# A helical minibinder against a PepSY domain

A phenylalanine set in a loop between a lysine and an aspartate was the landmark of this site on a PepSY domain-containing protein from Bacillales. The site also included strands bearing aliphatic and polar side chains, and another loop with two consecutive phenylalanines. All structures and outcomes described here were computed, and none was checked by experiment.

Target sequence, possibly one domain of the protein: MSPNLTLNVVLDIAQQYKNKYELSGDISGDLEGAIRFYSKFDKVNGAVWLVVVNIESNDFFAENEYTIVISDREASVKYIIDPNGHVHSPESKRK

Starting minibinder, 89 residues: SVDFSKFDSLEEAIRAFFAEVRNMPEEDRVDFASEQIEELSENYDPSDPDVQDTVRRMVRKYVAKLLREKPDFEDQAEDIFDAVDEFFQ

In silico complex, binder last:
């Protein structure tokens, strides 16, 4: 399956999300290592991009990153996976 | 095997599963996953929404980590998500 988005567009989407929600951490300048395309992930319809955001060297029991999950089709963040596996979403209504 | 008492034990069991799978030859992963799902079904009620939330959270976390480290894990990740969906259907 060929992606609809480019790495630079995916980076822009992820950076805008980080800025909007004031999330910490850095996306590595090695974009091909930090941003990966997959045809299927979790319950997302269609292909996704996983963007790894590094938080710090790990005083949190090896929990030093979170992942931004971006729909290739929708060109938008579906949710993030925090270092402990909890899902946060821009449209998530509070539960 | 892994102690599934309380949800802390469930989280550790899932962590231990992915630690094993990470280092396991690809051809052994399906049988190992099947054994762990059977053990999960013996100790946890799949109709309990807290069990489902915990399992899905931890699976999501560790599959994302494995896909980063092992790009060829994608087919097994699909199988794992499908097995989780089947377990909780």
């Amino acid at each position: 399956m060929s992606p609809n988005l480019t790495l630079n567009v995916v980076l822009d989407i992820a950076q805008q999300y980080k800025n909007k929600y004031e999330l910490s951490g850095d996306i590595s300048g090695d974009l091909e290592g930090a941003i990966r395309f997959y045809s299927k992930f979790d319950k997302v319809n269609g292909a996704v991009w996983l963007v790894v955001v590094n938080i710090e060297s790990n005083d949190f029991f090896a929990e030093n990153e979170y992942t931004i999950v971006i729909s290739d089709r929708e060109a938008s963040v579906k949710y993030i996976i925090d270092p402990n596996g909890h899902v946060h979403s821009p449209e998530s209504k509070r539960k | 095997s892994v102690d599934f008492s309380k949800f802390d034990s469930l989280e550790e069991a899932i962590r231990a599963f992915f630690a094993e799978v990470r280092n396991m030859p690809e051809e052994d992963r399906v049988d190992f996953a099947s054994e762990q799902i059977e053990e999960l079904s013996e100790n946890y009620d799949p109709s309990d929404p807290d069990v489902q939330d915990t399992v899905r959270r931890m699976v999501r976390k560790y599959v994302a980590k494995l896909l980063r480290e092992k790009p060829d894990f994608e087919d097994q990740a699909e199988d794992i998500f499908d097995a989780v969906d089947e377990f909780f259907q």

Each mutant was made from the template, meaning the best design so far, and compared with it. All mutations were in the binder.

## Binder helices 3 and 4

R68->L, in helix 3, was predicted to be neutral, and the template stayed unchanged. A positive side chain became a hydrophobic one, but neither version could be placed reliably on the target, so there were no contacts to compare.

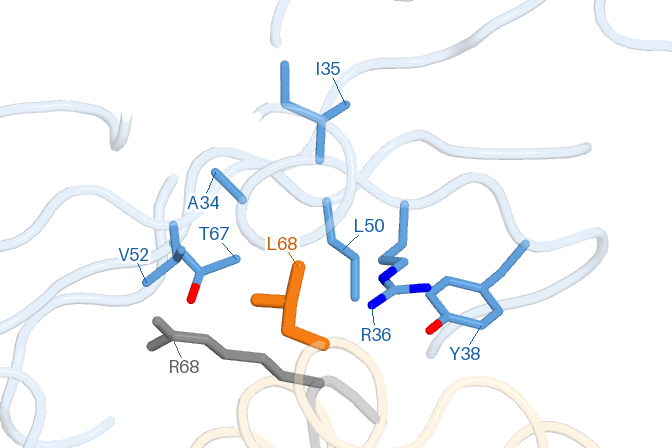
R68->L, with the old side chain in gray, the new one in orange, and target residues including R36, Y38 and V52 in blue. Each close-up shows one of several predicted models, with close polar atoms joined by dashes; the text follows the consensus of the predictions, so the two can differ.

M58->R/R60->G scored below the template. The mutations added a charge at one helix 3 position and removed the side chain at another. Glycine tends to weaken helices, but with no dependable model of either complex, the cause remained open.

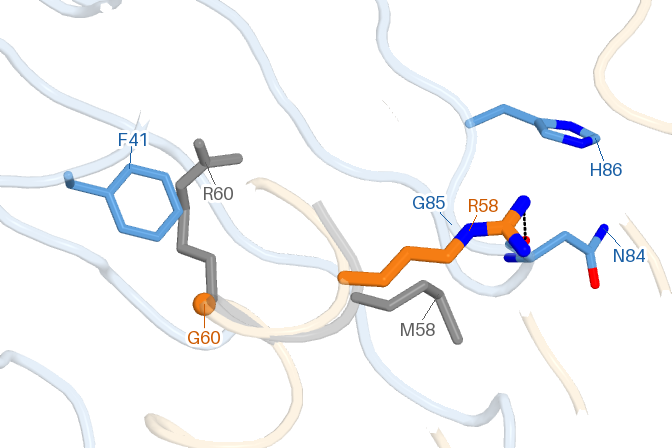
M58->R/R60->G near target F41, N84, G85 and H86, with the old binder laid onto the new pose.

E74->K/D85->A came out behind in the prediction. Helix 4 had one negative charge reversed and another removed. The binder's placement was again uncertain, and contacts offered no explanation.

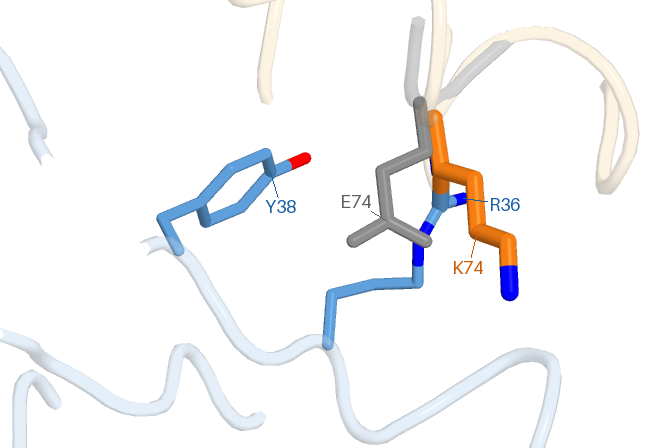
E74->K with target R36 and Y38.

R60->F/V63->F was disfavored by the calculation. Aromatic rings can bury much surface, but adding these to helix 3 produced no well-defined complex, and the starting design remained the template.

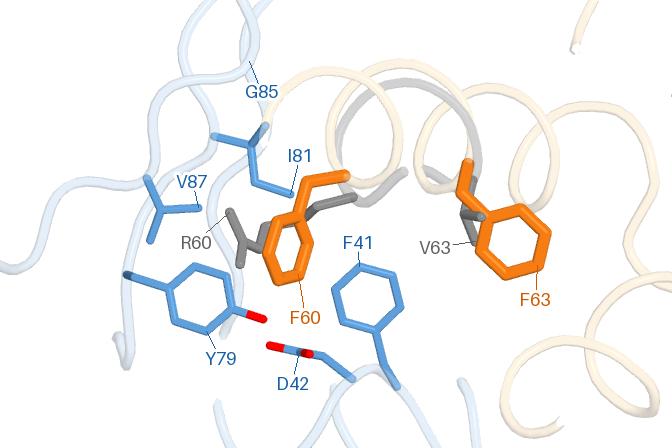
R60->F/V63->F with target residues including F41, I81 and V87.

## The middle of helix 3 and its neighbors

A64->I came out far ahead in the prediction and became the template. The binder now had a well-defined position, with I64 of helix 3 resting against target F41 in the loop and T67 and I81 in the strands. The larger, branched side chain probably reached a largely nonpolar patch that alanine's methyl group covered poorly.

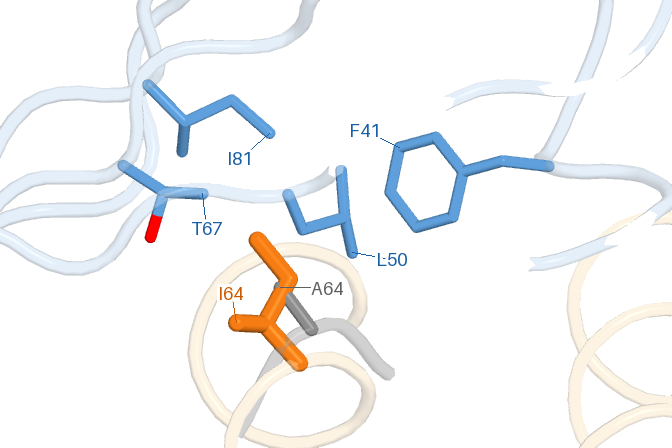
A64->I with target F41, L50, T67 and I81.

I37->L/I64->V scored above the template, and both mutations were carried forward. Binder V64 kept the contact with target F41 but no longer touched T67 or I81. Position 37, in helix 2, had no persistent contact before or after. Valine may have fitted the patch more comfortably, or leucine may have adjusted the binder's own packing; their effects were not separated.

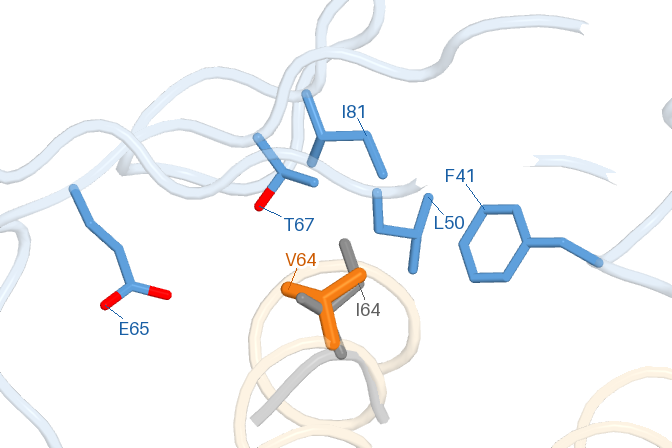
I64->V with target residues including F41, T67 and I81.

K61->F/L66->V was predicted to destabilize the complex greatly. In the template, binder K61 formed a salt bridge with target E63 and lay against N84, while binder L66 touched target F60. The mutant could no longer be placed with confidence. Phenylalanine cannot pair with a carboxylate, and valine is shorter than leucine, so either change could have contributed.

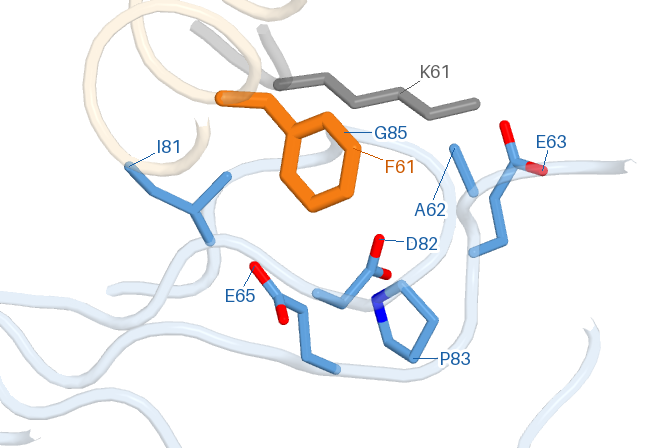
K61->F with target residues including E63, E65 and P83.

R57->K scored about level with the template and was not kept. Binder R57 donated a hydrogen bond to the backbone of target N84 and lay along G85 and H86. Lysine retained the packing without that bond, suggesting that a long, positive side chain sufficed here.

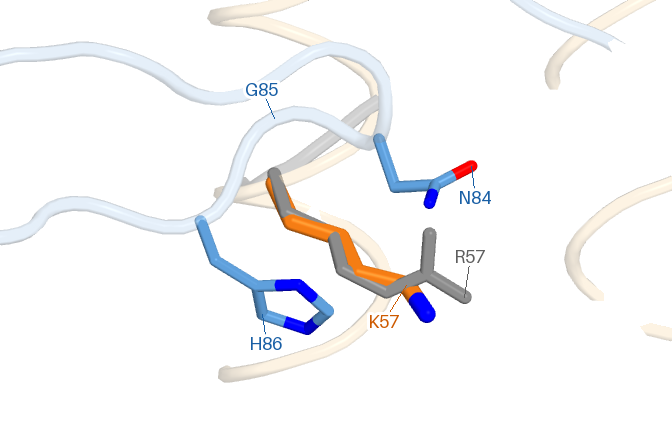
R57->K with target N84, G85 and H86.

The calculation strongly disfavored V64->Y/L66->D. Binder V64 and L66 had met target F41 and F60, respectively, whereas the mutant had no reliable binding arrangement. Tyrosine may have been too bulky for a spot that accepted isoleucine and valine. Aspartate, charged and a poor helix former, was also an unlikely partner for an aromatic ring.

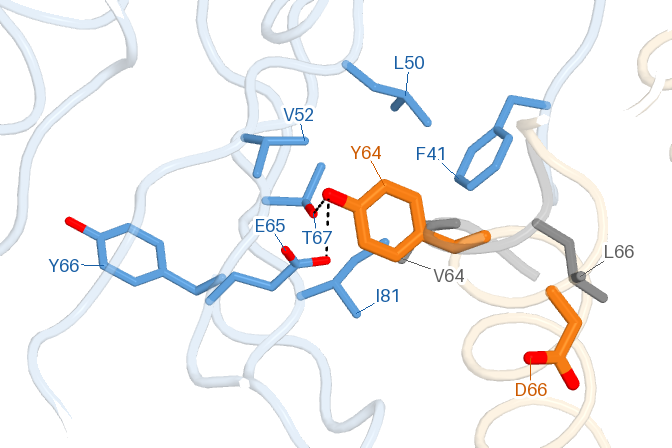
V64->Y/L66->D with target residues including F41, L50, T67 and I81.

R22->K/R60->P fell far behind in the prediction. Binder R22, in helix 1, had touched target F60, while binder R60 had lain against target I81 and V87 and hydrogen-bonded to the backbone of G85. No trustworthy placement survived. Proline seemed the likelier cause, since it cannot donate that bond and distorts helices, but it was not tested alone.

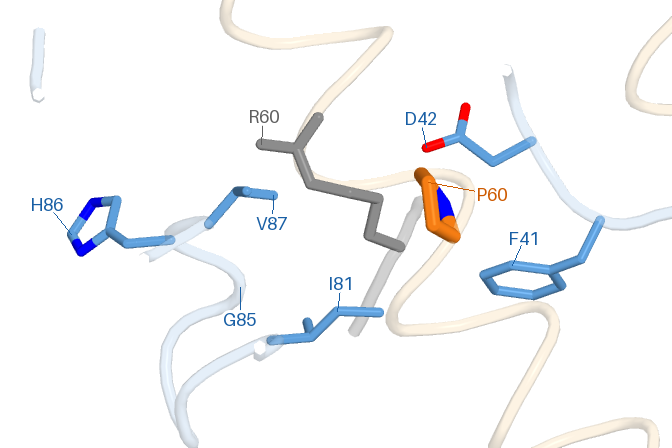
R60->P with target residues including I81, G85 and V87.

## The target's aromatic loops and adjoining strands

A77->K/A83->L, both in helix 4, was predicted to be beneficial and became the template. Binder A77 had made no lasting contact, but K77 hydrogen-bonded to the backbone of target K40 and leaned on F41. Lysine suits such a site because its hydrocarbon stem can cover a ring while its amino group reaches a carbonyl. Position 83 made no regular contact in either form, although an indirect contribution could not be excluded.

The predicted gain came despite losses elsewhere. Binder L66 left target F60, and binder L67 gave up its packing against target F41 and a backbone hydrogen bond to Y38.

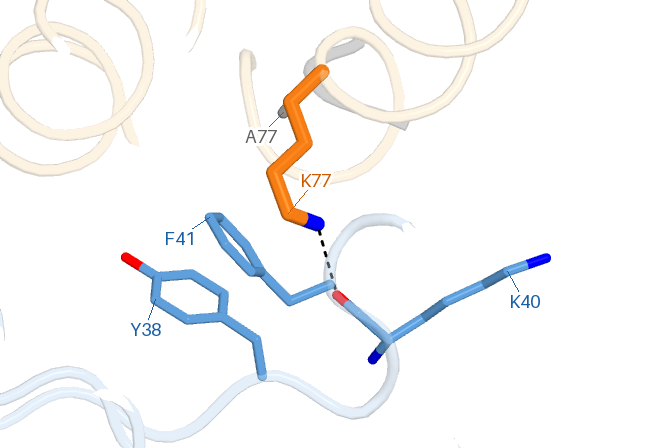
A77->K with target Y38, K40 and F41.

K65->F/R68->I scored far below the new template. Binder K65 had hydrogen-bonded to target N64 and the backbones of F60 and A62, while packing against F60 and E65; phenylalanine only grazed E65. At binder position 68, isoleucine kept the contact with target V52 but lost the salt bridge to E65. Binder R22, Y62 and E69 also parted from target F60, although binder L67 gained a backbone hydrogen bond to target R36.

This region apparently needed polar partners despite its aromatic rings. The earlier neutrality of R68->L did not clear position 68, because that comparison involved no defined interface.

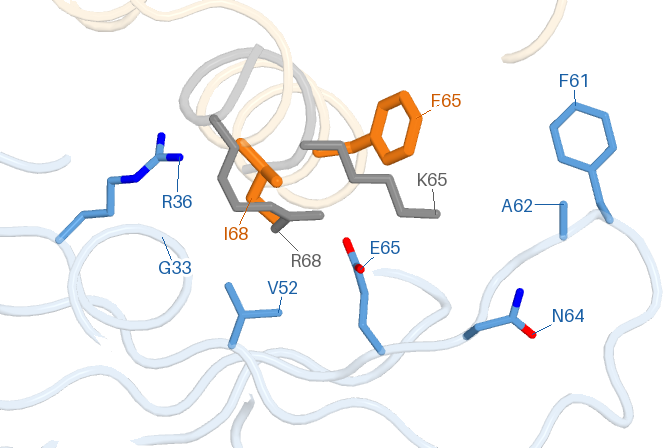
K65->F/R68->I with target residues including V52, A62, N64 and E65.

Y62->V/L67->M was predicted to be strongly deleterious. Binder V62 still touched target F60 and F61, and M67 extended leucine's contact with target Y38 to F41 and L50. Binder K61 even gained a hydrogen bond to the backbone of target F61, and binder L66 returned to F60. The contacts did not explain the result, a reminder that touching more residues need not improve a design.

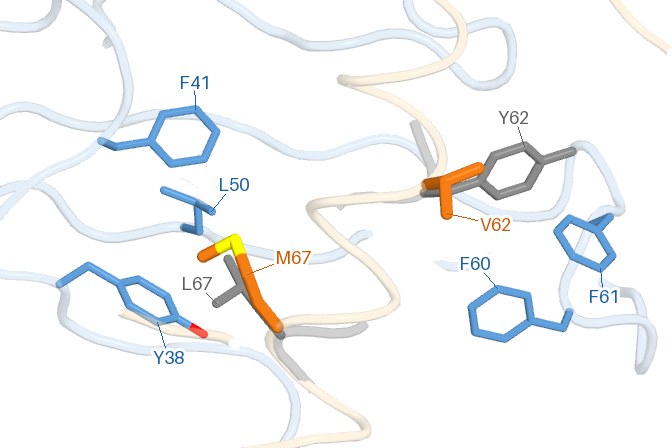
Y62->V/L67->M with target Y38, F41, L50, F60 and F61.

K77->H/F81->Q came out far behind in the prediction. Histidine preserved the bond to the backbone of target K40 but not the packing against F41, and glutamine lost the hold that binder F81 had on target F41 and D42. Binder E78 also lost its contacts with those residues. New packing of binder R57 on target N84 and binder L67 on F41 did not compensate, nor did the separation of binder R56 from the like-charged target K43. Reduced nonpolar coverage of F41 by helix 4 was a plausible cause.

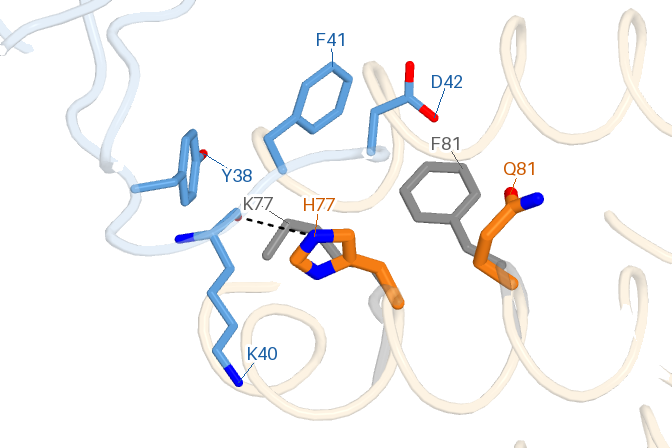
K77->H/F81->Q with target Y38, K40, F41 and D42.

L67->F was heavily disfavored by the calculation. The new ring touched target Y38, as leucine had. Binder R56 gained packing against target K43, and binder R60 gained packing and a salt bridge with target D42. However, binder E69 left target F60, binder E74 left Y38, and binder K77 lost its bond to the target K40 backbone. The bulkier side chain may have shifted the binder across the site.

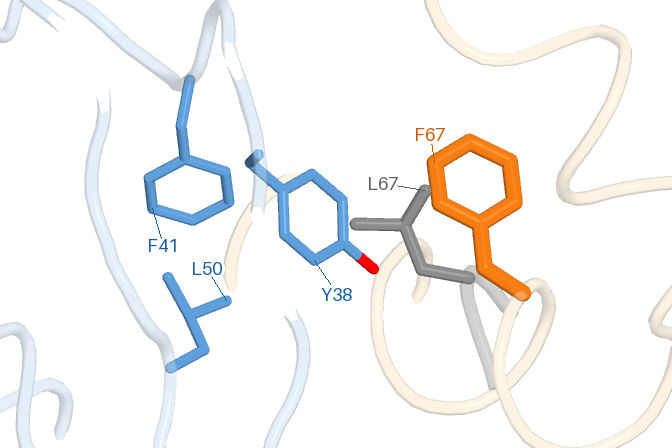
L67->F with target Y38, F41 and L50.

R15->P, in helix 1, was predicted to destabilize the complex. Arginine had rested on target F61, whereas proline made no sustained contact. Binder R22 lost target F60, and binder Y62 lost both F60 and F61, although binder R57 gained contact with target N84. Proline probably disturbed helix 1 and loosened the surface around the paired rings.

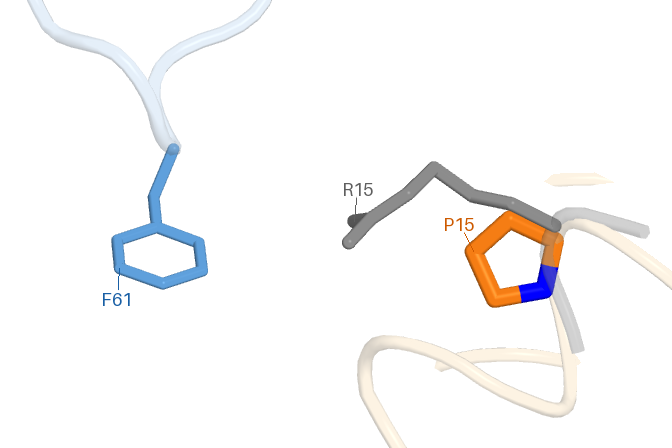
R15->P with target F61.

## The whole interface

The best design carried I37->L/A64->V/A77->K/A83->L. It scored far above the starting design, and its interface was predicted with confidence.

Final sequence: SVDFSKFDSLEEAIRAFFAEVRNMPEEDRVDFASEQLEELSENYDPSDPDVQDTVRRMVRKYVVKLLREKPDFEDQKEDIFDLVDEFFQ

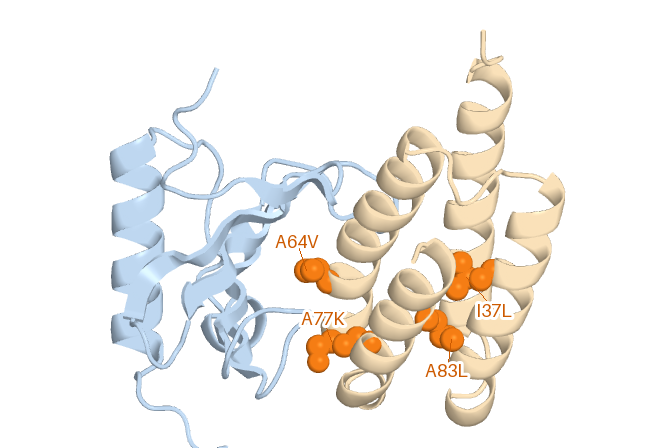
The final complex, with the target in pale blue, the binder in pale orange, and side chains that differ from the start as orange spheres.

The predictions favored an interface built around binder helix 3, with a medium-sized, branched hydrophobic residue at position 64, which in the final model lay against target T67. Leucine was preferred at position 67, beside target Y38. Long, positive side chains surrounded this center: R60 bonded to the target G85 backbone, K61 and R68 paired with target E63 and E65, and K65 bonded to the target's F60 loop. Position 57 accepted either arginine or lysine.

On the flanks, the favored design covered target F41 with binder K77, E78 and F81, and target F60 and F61 with binder R15, R22, Y62 and E69. The calculations disfavored mutants that put proline in the contacting helices, aromatic bulk at 64 or 67, hydrophobic residues in place of K61 or K65, or smaller nonaromatic residues at 62 or 81. Of these warnings, only those against L67->F and R15->P rested on single mutations; the rest were inferred from paired changes.